Improving a minibinder against a MafI family immunity protein

The target was a MafI family immunity protein from an unclassified Streptomyces, possibly one domain of the full protein. Its site was a mostly helical surface with a hydrophobic patch, several acidic side chains and adjoining loops. All structures and binding changes described here were predicted by computation, and none was observed in an experiment.

Target sequence: MTVRLWNQTCDHLDAARAQLTGLPDIDLSATMEFLEHNELGLAFDCLVDLGDDLDLPLSFWQHLDRAAREMRLYSDALHKPHLTAADFCRHQLSAASERE

Starting binder, 77 residues: SLEEIVKSILKAFEEDEESYENKDSSPVKKARKVIEELVKESKELAIKLLRIAYETLPPPVVKILRKLYVEASRKLQ

The two are predicted to dock like this:
Amino acid sequence: MTVRLWNQTCDHLDAARAQLTGLPDIDLSATMEFLEHNELGLAFDCLVDLGDDLDLPLSFWQHLDRAAREMRLYSDALHKPHLTAADFCRHQLSAASERE
Amino acid sequence: SLEEIVKSILKAFEEDEESYENKDSSPVKKARKVIEELVKESKELAIKLLRIAYETLPPPVVKILRKLYVEASRKLQ
Repeated sequence: MTVRLWNQTCDHLDAARAQLTGLPDIDLSATMEFLEHNELGLAFDCLVDLGDDLDLPLSFWQHLDRAAREMRLYSDALHKPHLTAADFCRHQLSAASERE
Repeated sequence: SLEEIVKSILKAFEEDEESYENKDSSPVKKARKVIEELVKESKELAIKLLRIAYETLPPPVVKILRKLYVEASRKLQ
């Protein structure tokens, strides 16, 4: 991953994180720690989990989708015993797109 | 080493198919103790363990470890 792509990934994750700021009962401390330590995959997973039970706007999932594409987190393997956070993000993106 | 700890966690989860969904299962209890001990020593060590896990373990195990990290970190506050 080049420095330019890495900065773009960070920006997308931070933009998604910013949309959760101020929401009740949302603890962003782990997400912030992972971003600070450049653990972008762990931060992505945190953000997907936090968004799981929330009705977030399309832009939240669009930022996560861009990050997942840049980090190459999507896989369409024929036999896939376990879904990933990226798989859930893709589903949530489709659902959000239909609402907007 | 952190790699040896990650391999031990994987082996424990491979021996119990239902462990992914049961937070009171033996592999989850073992992982919780390991994560708690690492967080007490250094959050940076625990984060390094999570990085190795992210790269090498099945996604459901990684999710469990990350949630155990959050729990352990919250207890120290």

The binder met the site with its fourth helix, which carried K43, I47, L50, R51 and Y54, and its fifth, which carried P59, P60, K63, R66, Y69 and R74. These faced the target's hydrophobic F34 and L42 and its acidic D27, E33, E39, D45 and D49. Each step applied one or two replacements to the running best, initially the starting binder, and was judged against it.

The first step was R66->N/R74->Y. Binder R66 lay against target F34, D45 and C46 and formed a salt bridge with D49, while binder R74 paired with target D27. Once the two were introduced, the binder became a far weaker one in the prediction. No reliable bound arrangement emerged. Removing two positive charges that faced acids probably hurt, though their shares could not be separated.

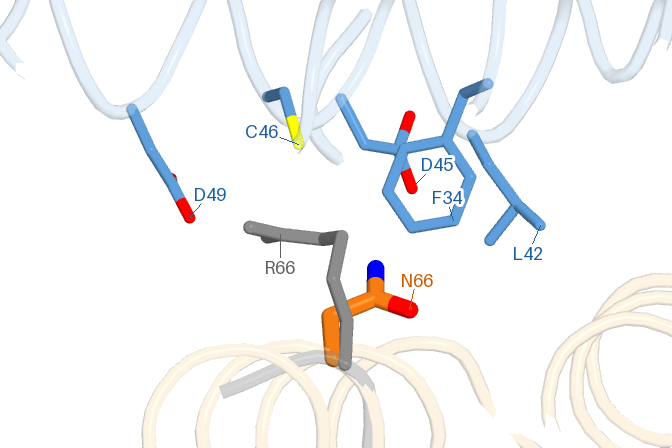
R66->N laid onto the earlier design's pose near target F34, D45, C46 and D49, with the old side chain gray, the new one orange and target residues blue. The close-ups each come from a single predicted structure, whose polar contacts are dashed; the description keeps to bonds found in a majority of the models.

Next came Y69->F. Binder Y69 hydrogen-bonded to target E33 and rested on F34. Predicted binding after the replacement was greatly reduced, and the binder could not be placed with confidence. Phenylalanine keeps the ring but lacks the hydroxyl, suggesting that this polar group mattered in the starting interface.

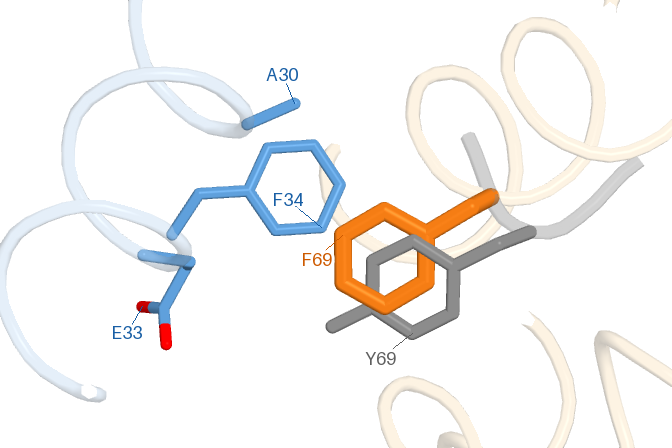
Y69->F beside target A30, E33 and F34.

E17->P altered a position in the binder's second helix that had no persistent target contact. With proline swapped in, the binder was expected to bind about like the running best, which was retained. Proline made no lasting contact either. It often disrupts helices, but was apparently tolerated here, away from the interface.

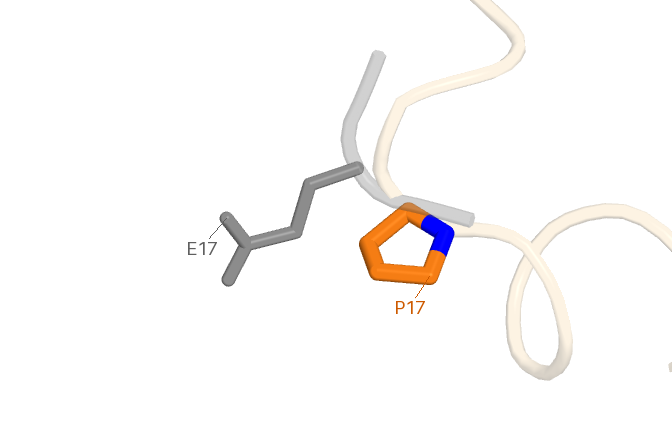
E17->P, with no target residue close enough to be drawn.

In the same helix, Y20->E replaced a tyrosine that only grazed target H82. The change seemed to hurt modelled binding and was not kept. Glutamate had no regular contact with the target. So small a lost contact hardly explained the result, though extra negative charge may have been unwelcome opposite an acidic site.

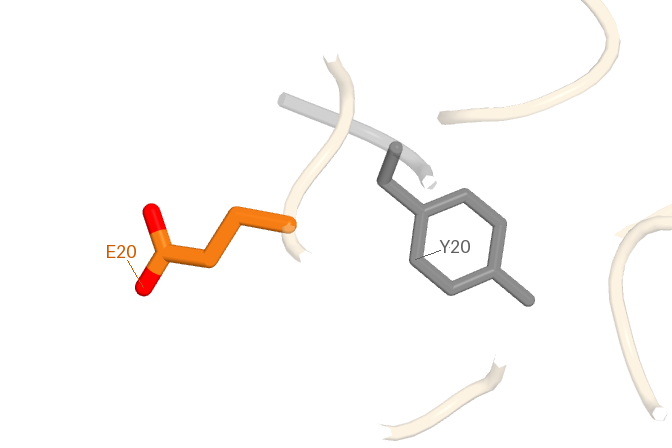
Y20->E, with the old binder laid onto the new pose and no target residue near enough to show.

The following step was K63->E/Y69->F. Binder K63 formed a salt bridge with target D49, and Y69 engaged E33 and F34. Computed binding under this pair was severely impaired. F69 lay on target A30 and F34 without the hydrogen bond, E63 sat close to the like-charged D49, and neighboring contacts rearranged. Repulsion and the missing hydroxyl could both have contributed.

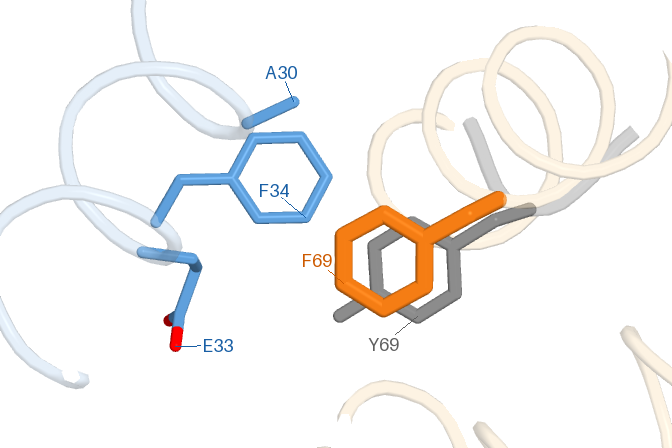
Y69->F, one of the paired replacements, with target A30, E33 and F34.

K63->E was then tried alone, again at the lysine paired with target D49. Upon this replacement, the complex was predicted to form far less readily. E63 only brushed target T84, and binder P59 and P60 lost their contacts with target T84 and H82. Charge reversal was thus costly by itself, probably because it pushed this end of the helix out of position.

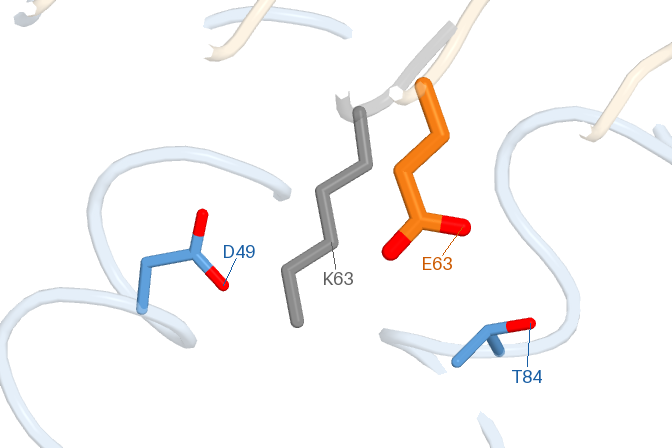
K63->E with target D49 and T84.

I47->V/K67->R followed. Binder I47 rested on target H37 and E39, and K67 had only slight contact with D49. Once these were introduced, the binder became weaker in the model, so neither was kept. R67 gained a salt bridge with target D49, but V47 traded H37 for F34, and binder K43 lost its bridge to E33. The new charge pair evidently did not make up for the other changes.

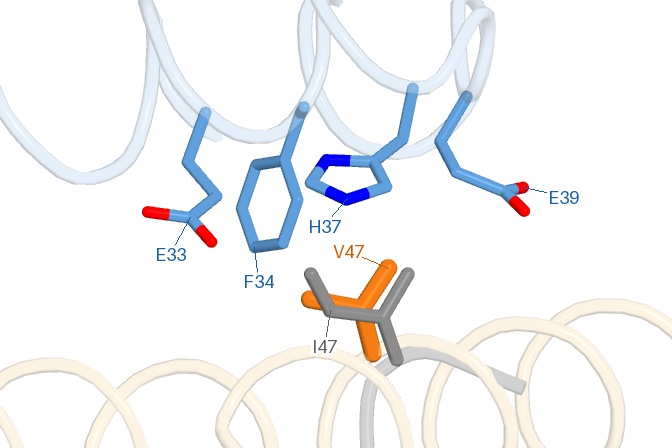
I47->V among target E33, F34, H37 and E39.

The next step, I47->Q/L50->T, involved the same isoleucine on target H37 and E39, plus binder L50, which sat on target F34 and L42. Binding after these replacements was predicted to fall sharply, and no dependable complex was found. Two polar side chains were probably a poor cover for the hydrophobic patch, although neither could be blamed individually.

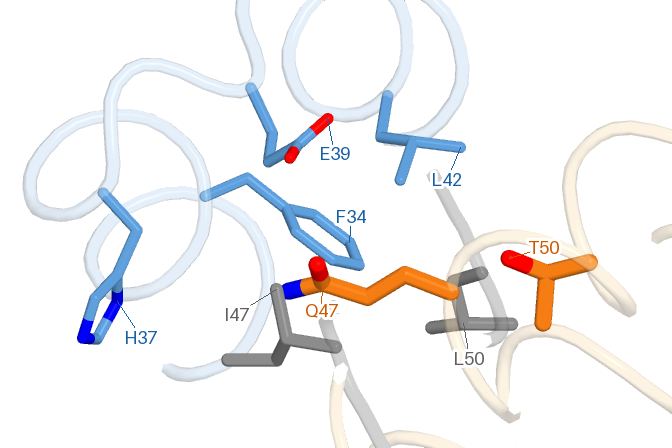
I47->Q/L50->T facing target F34, H37, E39 and L42.

In E44->I/R51->L, binder E44 had lightly touched target H37, while R51 had lain along target E39 and formed a salt bridge with it. With both swapped in, the binder ended up much weaker by computation. I44 remained marginal. L51 contacted target E39 and L42 but could not pair with the acid, and binder L50 slipped off F34. The lost bridge was a plausible cause, though it was not tested alone.

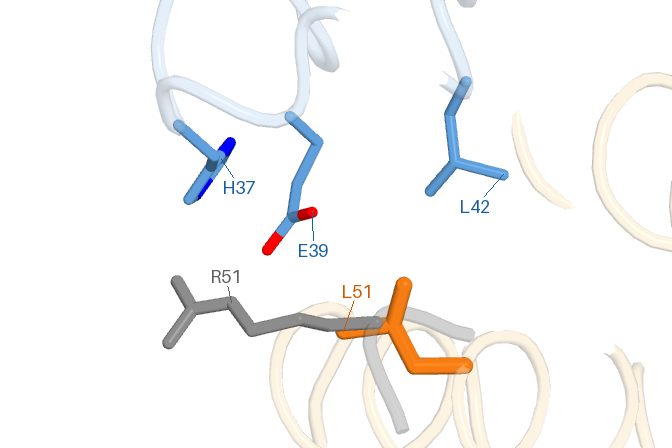
R51->L near target H37, E39 and L42.

Y54->I/R66->K came next. Binder Y54 covered target G41 and L42, and R66 reached across F34, D45 and C46 to D49. The change seemed to hurt predicted binding badly, leaving no trustworthy pose. Lysine kept the charge but lacked arginine's broad, flat end group, and isoleucine had less reach than tyrosine. Either difference could have mattered.

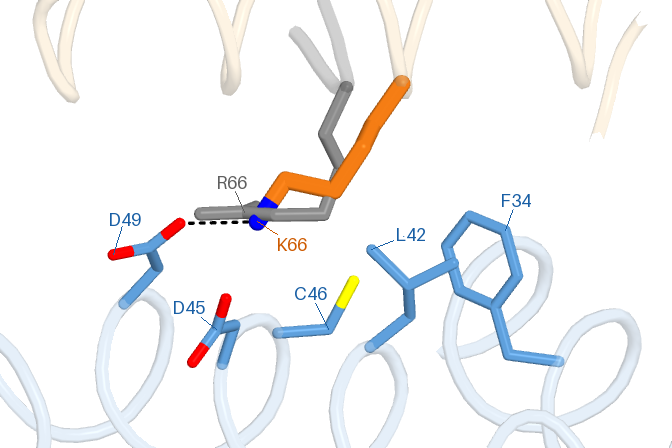
R66->K with target F34, L42, D45, C46 and D49.

L50->A altered the binder leucine lying on target F34 and L42. Modelled binding under this replacement was heavily impaired. Alanine still touched both, but binder R66 left F34 and K63 lost its bridge to D49, while R66 gained one to D45. A methyl group probably could not fill the space that leucine had occupied.

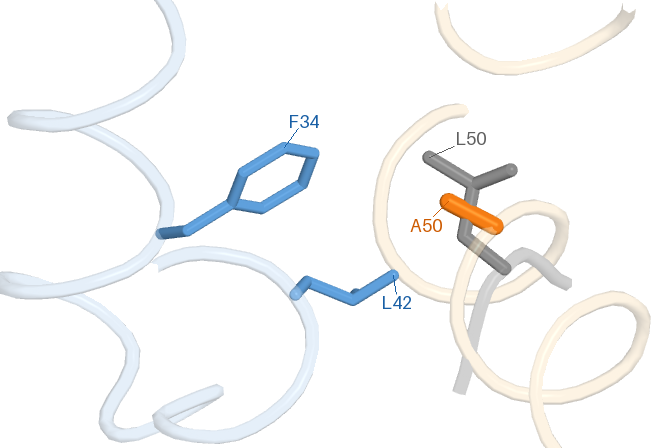
Binder L50->A against target F34 and L42.

R66->V took up the arginine that contacted target F34, D45, C46 and D49. Upon this replacement, the complex was expected to form much less readily. Valine only skimmed F34, L42 and C46, and made no salt bridge. This single change suggested that the position needed length, positive charge or both.

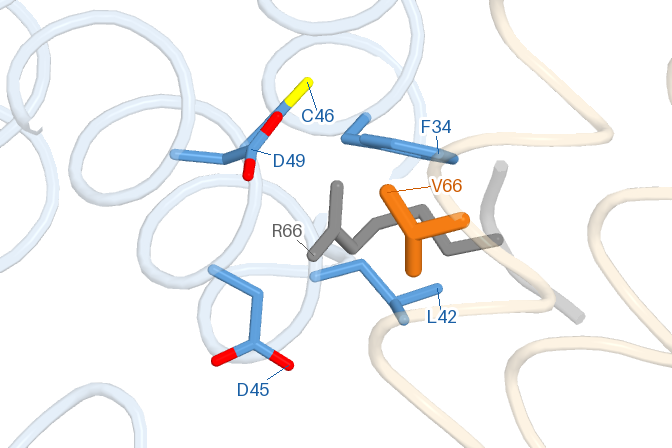
R66->V amid target F34, L42, D45, C46 and D49.

K63->L returned to the binder lysine paired with target D49. Once leucine was introduced, the binder became a far weaker one in the model, with no convincing placement on the target. Since a neutral residue and an acidic one had both fared badly, repulsion was unlikely to be the whole story, and lysine itself appeared useful here.

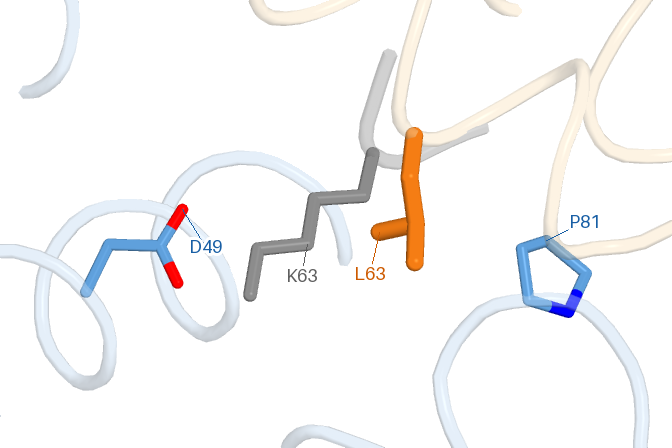
K63->L near target D49 and P81.

L50->V revisited the binder's contact with target F34 and L42. Computed binding after the replacement was strongly reduced. Valine retained L42 but no longer reached F34. As with alanine, being hydrophobic was apparently not enough without leucine's size.

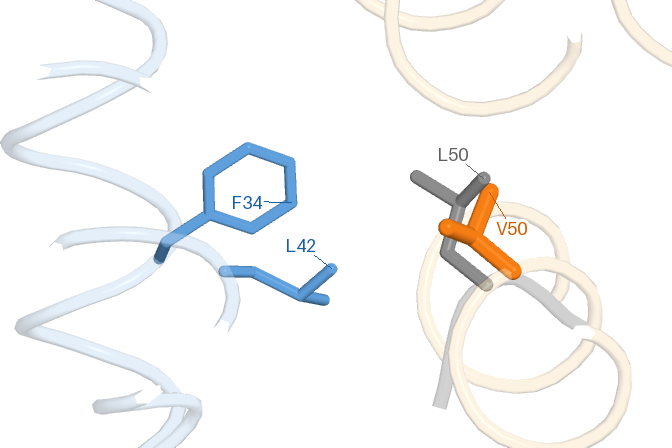
Binder L50->V with target F34 and L42.

Y54->R replaced the tyrosine on target G41 and L42. With arginine swapped in, the binder ended up a stronger predicted binder and became the running best. R54 kept both contacts, hydrogen-bonded to the G41 backbone, and lay against target D45 with a salt bridge. Binder R66 also bridged to D45 but left F34 and C46, K63 lost its bridge to D49, and I47 and Y69 gained contacts with F34 and A30, respectively. Arginine probably suited this spot because its stem could cover L42 while its charged tip met the acid.

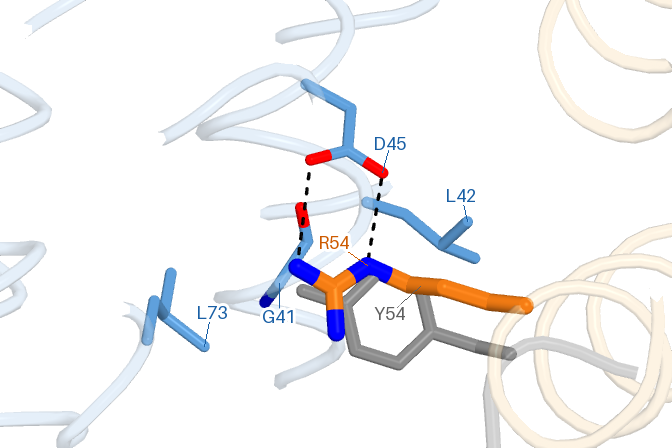
Y54->R with target G41, L42, D45 and L73.

On this new background came R54->M/R66->M. Binder R54 engaged target G41, L42 and D45, and R66 paired with D45 and D49. The change seemed to do great harm to modelled binding, and no credible complex resulted. Methionine is long but uncharged, so the likely problem was that these acids lost both arginine partners.

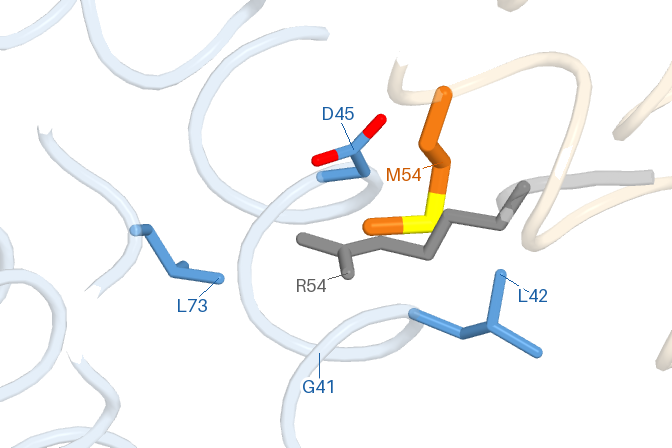
R54->M with target G41, L42, D45 and L73.

V70->K/S73->L altered two binder residues that made only glancing contact, V70 with target A30 and S73 with E33. Predicted binding under the pair was improved, and both were carried forward with R54 as the running best. K70 settled on target A30 and binder L73 on S29 and A30. The longer side chains probably extended the buried surface, though neither could be credited separately. Binder Y69 lost its hydrogen bond to E33, so that bond was apparently dispensable in this setting.

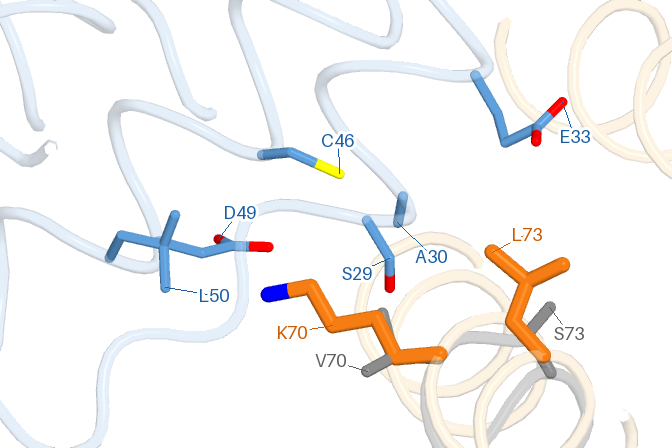
Binder V70->K/S73->L near target S29, A30 and E33.

R54->Q/P60->Q followed. Binder R54 lay on target G41 and L42 and paired with D45, while P60 rested on H82. Upon these replacements, the complex was computed to form far less readily, and its arrangement was uncertain. Loss of the charge, of proline's rigid contact, or of both may have been responsible.

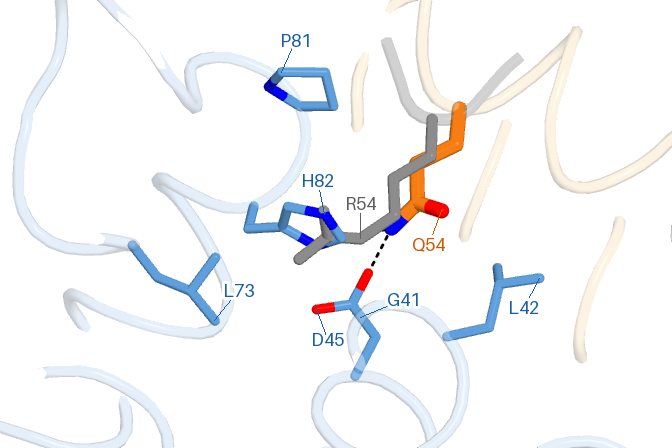
R54->Q with target G41, L42, D45 and H82.

The best design overall carried Y54->R/V70->K/S73->L. It was predicted to bind better than the starting binder, with a confidently modelled interface.

Final binder: SLEEIVKSILKAFEEDEESYENKDSSPVKKARKVIEELVKESKELAIKLLRIARETLPPPVVKILRKLYKEALRKLQ

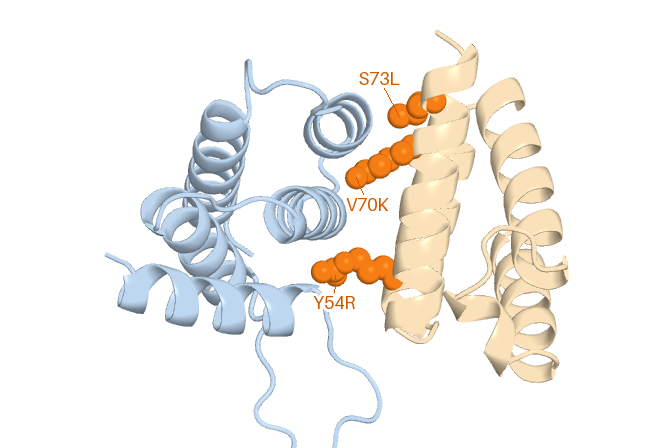
The whole final complex, with the target pale blue, the binder pale orange and side chains that differ from the start as orange spheres.

For this target, the predictions favored a well-filled hydrophobic center bordered by positive charge. Binder position 50 preferred leucine over smaller residues on target F34 and L42, flanked by I47 and Y69. Arginines at binder positions 54 and 66 served target D45 and D49, while K43, R51 and R74 paired with target E33, E39 and D27. Binder P59 and P60 met the target loop around H82, and K70 with L73 covered the edge at target S29 and A30. The predictions argued against shrinking binder L50, removing the hydroxyl of Y69, or putting neutral or acidic residues in place of the basic ones facing the target's acids. That included K63, although it no longer formed a salt bridge in the final model.